Target, a DUF1580 domain-containing protein from Planctomycetaceae (possibly a single domain of it): MSTAENLLDGQLAHVATVALNRTGKKPSPATVWRWCKRGLRGGTIKLQAIYHSGYWQTTPEAFNAFLKAQTEAAKAGNSGDATDESLKAAGLLQ

Starting design, a 65-residue minibinder: SNNEVTDEFVDGMVAEMADIAPEVSKDELKKIGLELKAKGLKQSDAFDEMDKRVEALAAKKRAAQ

Backbone model:
């Protein structure tokens, strides 16, 4: 099912508002650009959103899918863009 | 809220790029971000240029290892 069709069917709001409502923490504008444009994990996980009037906008459903994709990747042993050196500093690798 | 590159946006870009490319120091990232702010770029163009410059620096550092 196309994520673009879901965005058109859902209630669009600013990404920062959707994220705040869902997680309790408001992302910075640079974080929103990373989520929507560059993506996480080398661009394989992007928040589906539209850019309108100077703001990225998404739906709660699209944001939930974004969180799910991140969670599934974390369970598979992948970290965000963190490197092996970050994991070694945390004591998770030798 | 608008498209201007503020000091807050620069700090956010530095934080995001430090996560993406740990090979590049925060001092280097801050210098790039402030240059982009001084150019008066919109946030979209600034983030794109930041990403481009940071990846080039990271690739150069990896090749030097």
């Amino acid at each position: 099912m196309s994520t673009a069709e879901n965005l058109l069917d859902g209630q669009l709001a600013h990404v920062a508002t959707v994220a705040l409502n869902r997680t309790g923490k408001k992302p910075s504008p640079a974080t929103v650009w990373r989520w929507c444009k560059r993506g996480l994990r080398g661009g394989t996980i992007k928040l589906q959103a539209i850019y309108h009037s100077g703001y990225w906008q998404t739906t709660p459903e699209a944001f939930n899918a974004f969180l799910k994709a991140q969670t599934e990747a974390a369970k598979a042993g992948n970290s965000g863009d963190a490197t092996d050196e970050s994991l070694k500093a945390a004591g998770l690798l030798q | 809220s608008n498209n201007e590159v503020t000091d807050e946006f620069v700090d956010g870009m530095v934080a995001e790029m430090a996560d993406i490319a740990p090979e590049v120091s925060k001092d280097e990232l801050k210098k790039i971000g402030l240059e982009l702010k001084a150019k008066g770029l919109k946030q979209s163009d600034a983030f794109d240029e930041m990403d481009k410059r940071v990846e080039a620096l990271a690739a150069k550092k990896r090749a030097a290892q």

The site is a largely helical patch where the target's Pro29, Ala30 and Trp33 offer nonpolar surface beside Thr31 and the basic Arg34, Lys37 and Arg38, with Tyr51 on a nearby strand. The binder meets it with helices 1 and 3. All structures and binding effects described here are computed, and none is measured. Each trial mutates the best binder so far, called the reference.

## Trial 1: Leu29→Ile

Leu29, in helix 2 of the binder, has no persistent contact with the target. With isoleucine in its place, predicted binding is stronger, and the variant becomes the reference. Ile29 also stays off the interface, although the binder's Glu8 now touches target Pro29. Any benefit is presumably indirect, perhaps through altered packing within the binder.

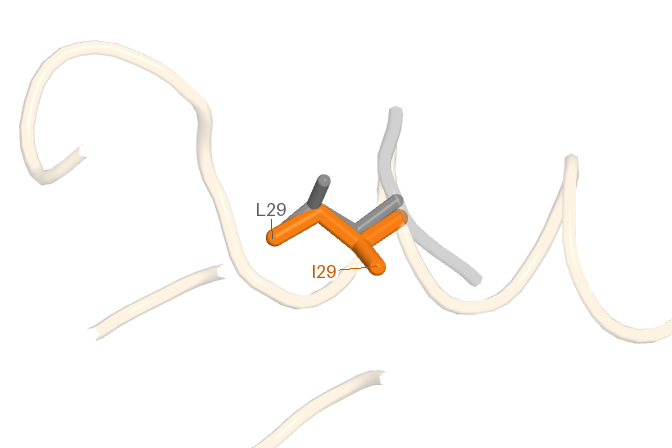
Leu29→Ile, with the old side chain gray and the new one orange; target residues, blue in close-ups, are too distant to appear. The close-ups each come from a single predicted structure, whose polar contacts are dashed; the text counts only contacts that most of the models share.

## Trial 2: Ser44→Gln

Ser44, in binder helix 3, rests against target Trp33 and hydrogen-bonds to Lys37. Glutamine here is predicted to impair binding and is not kept. It retains the Trp33 contact but loses the bond to Lys37. Also lost are the hydrogen bonds from binder Asn3 and Gln43 to target Tyr51 and Trp33, respectively, and Glu8's contact with target Pro29, suggesting that the longer side chain disturbs this arrangement.

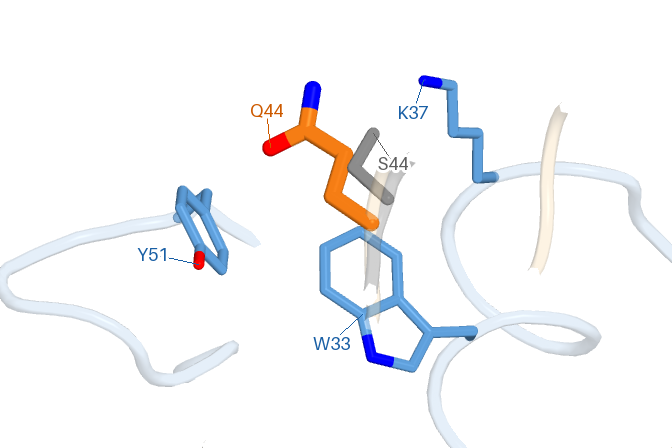
Ser44→Gln with target Trp33, Lys37 and Tyr51.

## Trial 3: Asp51→Gly

The binder's Asp51 lies against target Arg38 and forms a salt bridge with it. On mutation to glycine, computed binding goes down sharply. The variant cannot be placed reliably on the target, and aspartate stays. Glycine removes the charge and may also loosen helix 3; either could contribute.

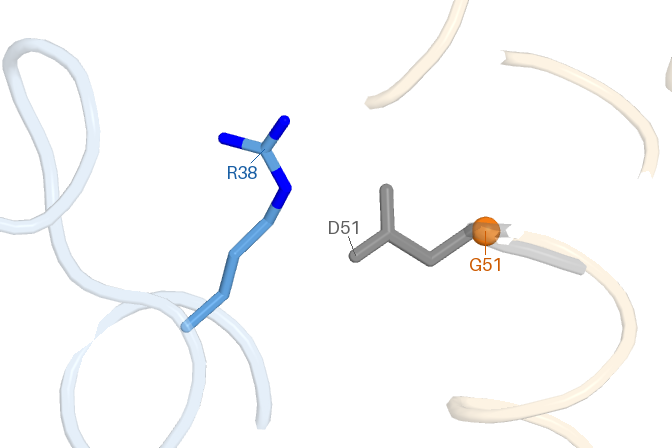
Asp51→Gly laid onto the earlier design's pose, with target Arg38.

## Trial 4: Glu16→Asp

From binder helix 1, Glu16 contacts target Ala30, Thr31 and Arg34, hydrogen-bonding to the threonine and forming a salt bridge with the arginine. Shortening it to aspartate is predicted to destabilize the complex greatly. No dependable binding geometry emerges, and the reference stands. Since the charge is preserved, reach probably matters here.

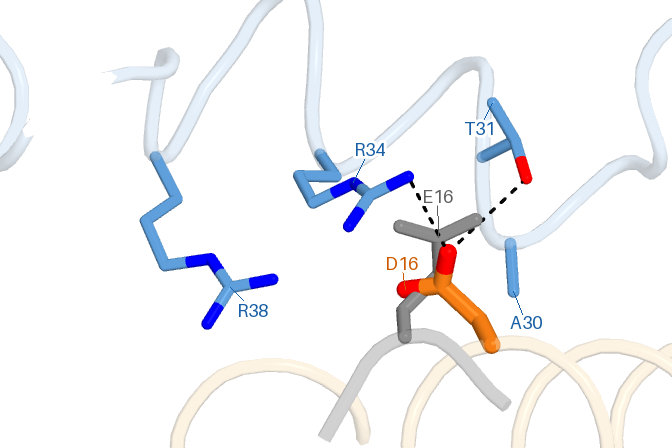
Glu16→Asp with target Ala30, Thr31, Arg34 and Arg38.

## Trial 5: Asp45→Lys

This mutation reverses the charge of Asp45, a residue of binder helix 3 with no lasting target contact. Predicted binding is essentially unchanged, and the reference is retained. Lysine finds no partner either, which may explain why the position accepts both charges.

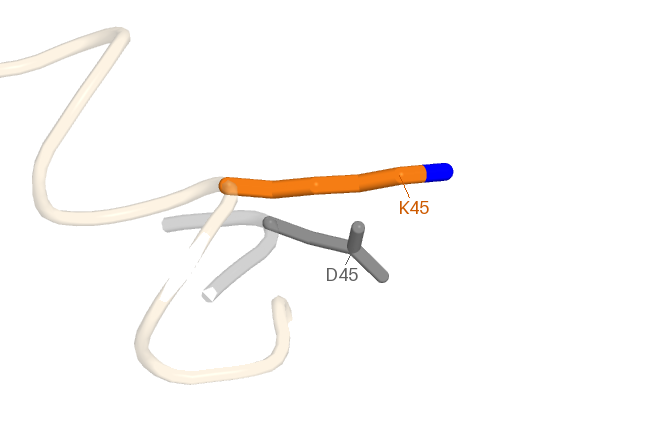
Asp45→Lys, with no target residue near enough to draw.

## Trial 6: Asp48→Tyr

Binder Asp48 forms a salt bridge with target Lys37. Substituting tyrosine makes predicted binding much weaker. The variant has no well-defined placement and is discarded. A neutral ring cannot replace the ion pair, and its bulk may add to the cost.

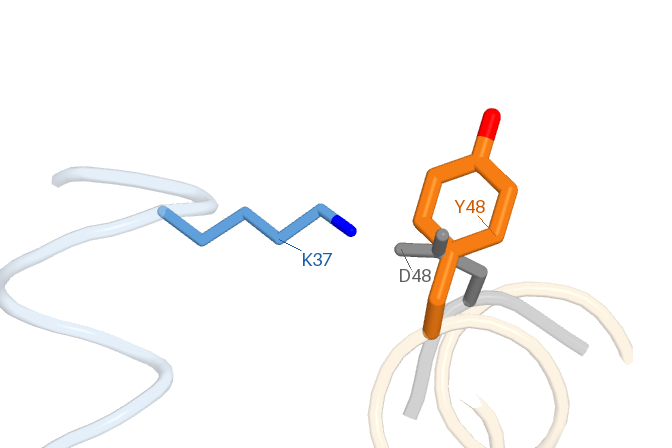
Asp48→Tyr beside target Lys37.

## Trial 7: Ser44→Tyr

Tyrosine replaces the binder serine that touches target Trp33 and hydrogen-bonds to Lys37. The mutation is predicted to impair binding severely and is dropped. Its contacts cannot be assigned with confidence, but a large, rigid ring plausibly crowds this part of the interface.

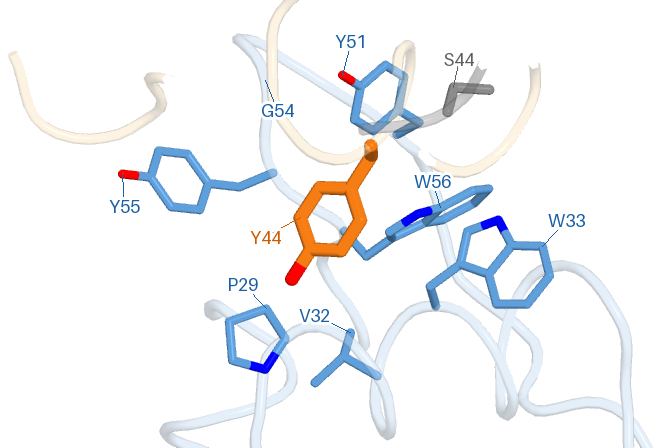
Ser44→Tyr among target residues including Pro29, Trp33, Tyr51 and Trp56.

## Trial 8: Asp19→Ala

The binder's Asp19 pairs with target Arg34, touches Ala82 and sits near the like-charged Asp81. Computed binding falls steeply with alanine, so aspartate remains. No reliable complex is modelled; losing the salt bridge apparently outweighs any relief from repulsion.

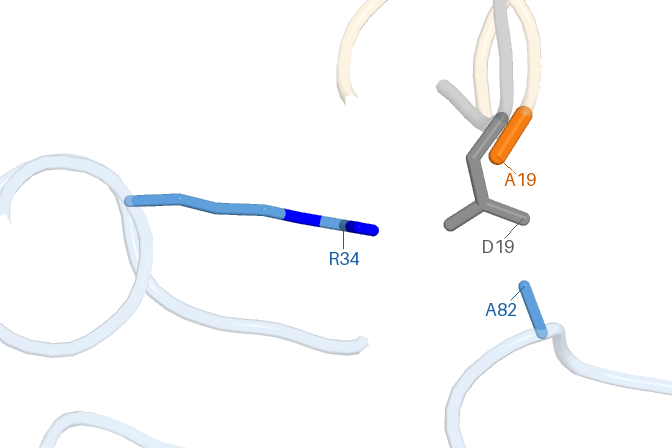
Asp19→Ala laid onto the earlier design's pose, with target Arg34 and Ala82.

## Trial 9: Glu16→Leu

Leucine puts a nonpolar side chain where binder Glu16 meets target Ala30, Thr31 and Arg34. Predicted binding is far weaker, and the variant is set aside. Its placement is uncertain, probably because leucine can supply neither the hydrogen bond nor the salt bridge.

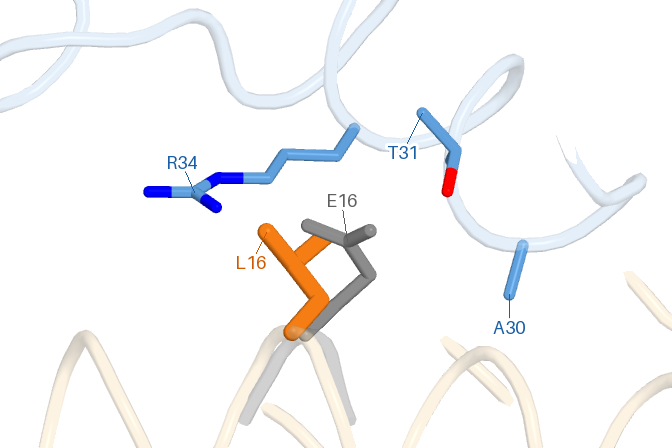
Glu16→Leu laid onto the earlier design's pose, with target Ala30, Thr31 and Arg34.

## Trial 10: Phe47→Asn

Phe47, in binder helix 3, lies against target Trp33, Arg34 and Arg38. Exchanging it for asparagine is predicted to destabilize the complex substantially, and phenylalanine stays. No trustworthy arrangement is found. A small polar amide is probably a poor substitute for a ring that covers tryptophan and arginine side chains.

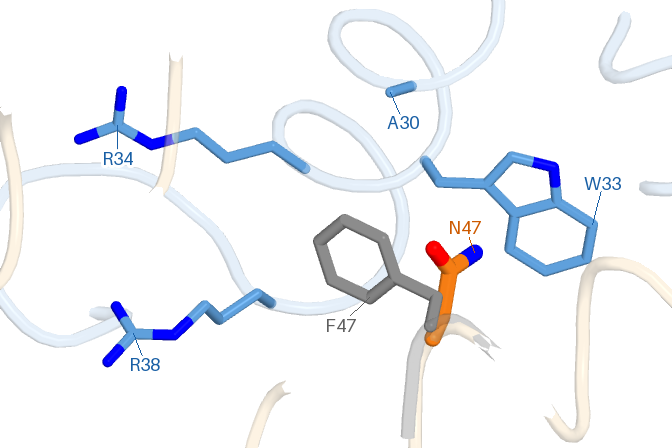
Phe47→Asn laid onto the earlier design's pose, with target Ala30, Trp33, Arg34 and Arg38.

## Trial 11: Phe9→Ile

In binder helix 1, Phe9 touches target Pro29, Ala30 and Trp33. Isoleucine is predicted to improve binding and joins Ile29 in the new reference. Ile9 reaches only Pro29, but binder Phe47 gains contact with target Pro29 and Ala30, and binder Asp48 now hydrogen-bonds to target Trp33. The binder's Asn3 and Gln43 lose their hydrogen bonds to the target, and Glu8 leaves Pro29. The smaller side chain seems to let helix 3 settle differently on the nonpolar patch.

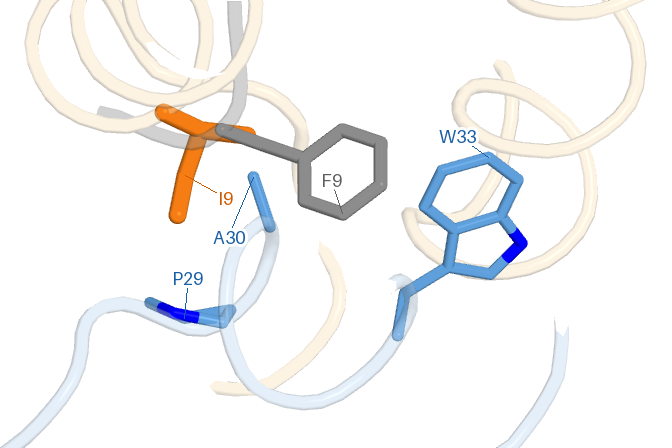
Phe9→Ile with target Pro29, Ala30 and Trp33.

## Trial 12: Glu16→Leu

Leucine is now tried in the Ile9 reference, where Glu16 still bonds to target Thr31 and Arg34 and touches Ala30. Computed binding again drops sharply, and the mutation is rejected. The lack of a credible bound geometry suggests that these polar interactions remain important after the repacking.

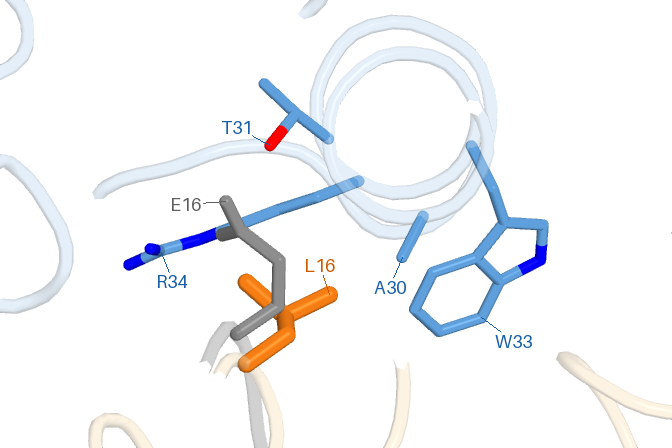
Glu16→Leu with target Ala30, Thr31, Trp33 and Arg34.

## Trial 13: Glu16→Ala

Alanine trims the same binder glutamate, the partner of target Thr31 and Arg34, to a methyl group. A large loss of binding is predicted, and the reference is unchanged. The complex is poorly defined. Because alanine is unlikely to clash, missing interactions are the likelier cause.

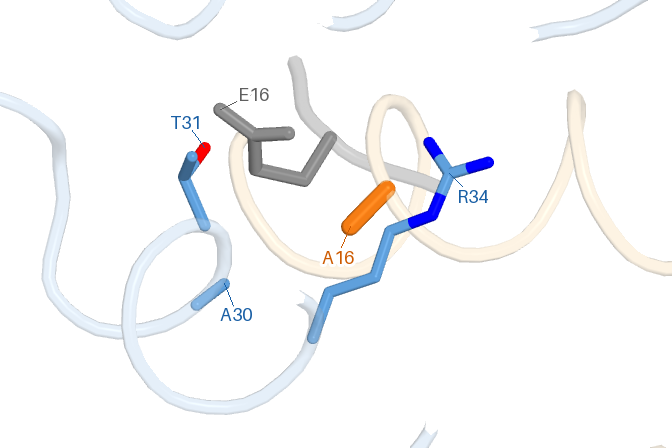
Glu16→Ala with target Ala30, Thr31 and Arg34.

## Trial 14: Glu16→Tyr

Tyrosine brings a ring and a hydroxyl to the binder position facing target Ala30, Thr31 and Arg34. It is predicted to impair binding heavily, so glutamate is kept. No convincing placement results. Taken together, the substitutions here suggest a need for both negative charge and sufficient length.

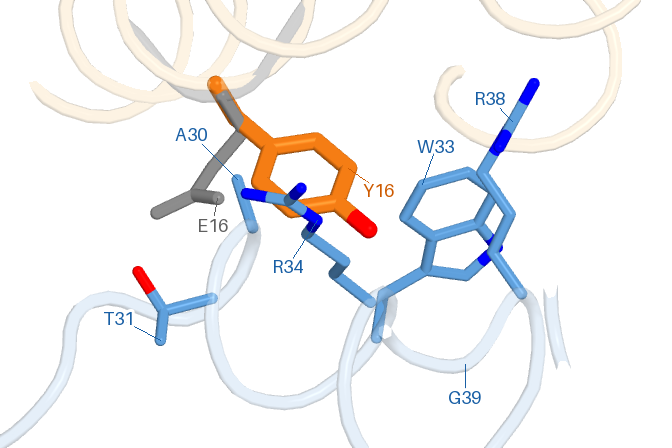
Glu16→Tyr laid onto the earlier design's pose, with target residues including Ala30, Thr31 and Arg34.

## Trial 15: Phe47→Leu

In the current reference, binder Phe47 covers target Pro29, Ala30 and Trp33. Predicted binding is weaker with leucine, which is not adopted. Leu47 holds on to Ala30 and Trp33 but misses Pro29. Nonpolar character apparently preserves part of the fit, while the broader ring spans the patch more fully.

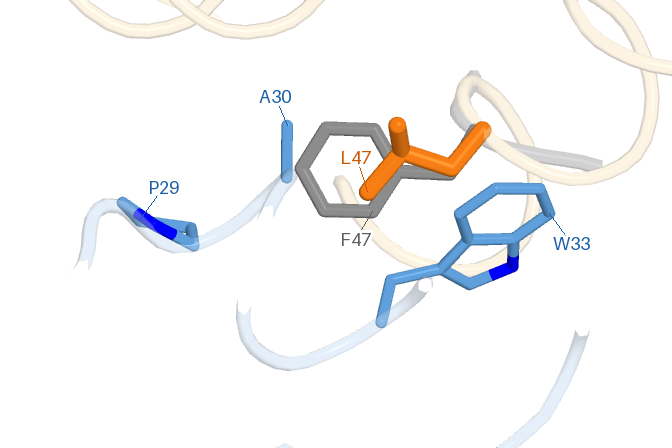
Phe47→Leu with target Pro29, Ala30 and Trp33.

## Trial 16: Asp19→Tyr

Binder Asp19, still in a salt bridge with target Arg34, becomes tyrosine. Computed binding goes down by a wide margin, and the reference stands. As with alanine, the binder cannot be positioned reliably. Similar results from a small and a large neutral residue point to the lost charge.

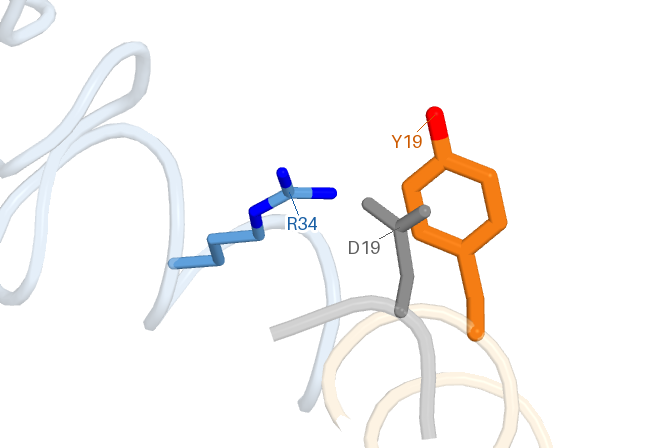
Asp19→Tyr beside target Arg34.

## Trial 17: Ser44→Gln

Glutamine is introduced into the Ile9 reference, in which binder Ser44 only grazes target Tyr51. The mutation is predicted to stabilize the complex and is carried forward. Gln44 lies against Tyr51 and hydrogen-bonds to target Trp56. The contrast with trial 2 probably reflects the repacking after Phe9→Ile: position 44 no longer has a bond to target Lys37 to lose, and a longer side chain can reach the target's strands.

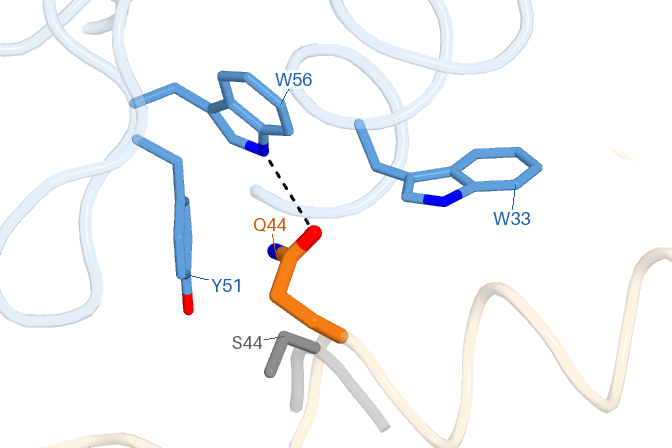
Ser44→Gln with target Trp33, Tyr51 and Trp56.

## What the target asks of a binder

The best design combines Phe9→Ile, Leu29→Ile and Ser44→Gln. Its interface is modelled with confidence, and its predicted binding is far stronger than that of the starting design.

Final sequence: SNNEVTDEIVDGMVAEMADIAPEVSKDEIKKIGLELKAKGLKQQDAFDEMDKRVEALAAKKRAAQ

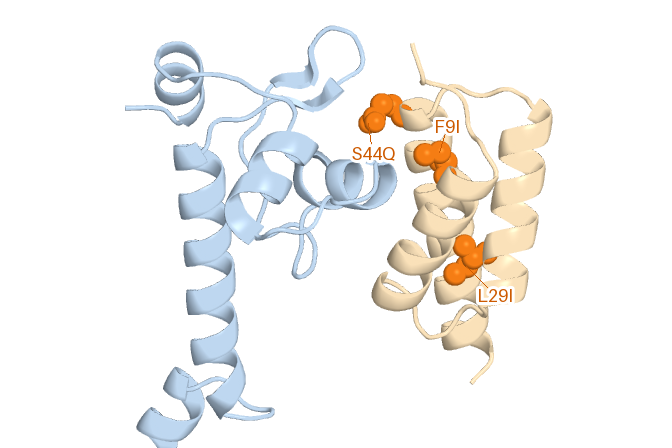
The final complex, with the target pale blue, the binder pale orange and side chains that differ from the start as orange spheres.

The predictions favor acidic binder residues facing the target's basic helix: Glu16 reaching Thr31 and Arg34, Asp19 paired with Arg34, Asp48 with Lys37 and Asp51 with Arg38. Beside these, they favor an aromatic Phe47 across target Pro29, Ala30 and Trp33, and isoleucine over phenylalanine at binder position 9. Gln44, which extends the interface to target Tyr51 and Trp56, is favored only once Ile9 is present. The binder's Ile29 appears to help indirectly, while its Ile20 contacts target Arg34 and Arg38 but remains untested.

The predictions argue against neutralizing these acids, shortening Glu16, making Phe47 smaller or polar, and, at least alongside Phe9, placing tyrosine at position 44. Overall, they favor a closely fitted nonpolar center bordered by carboxylates that reach the target's positive charges.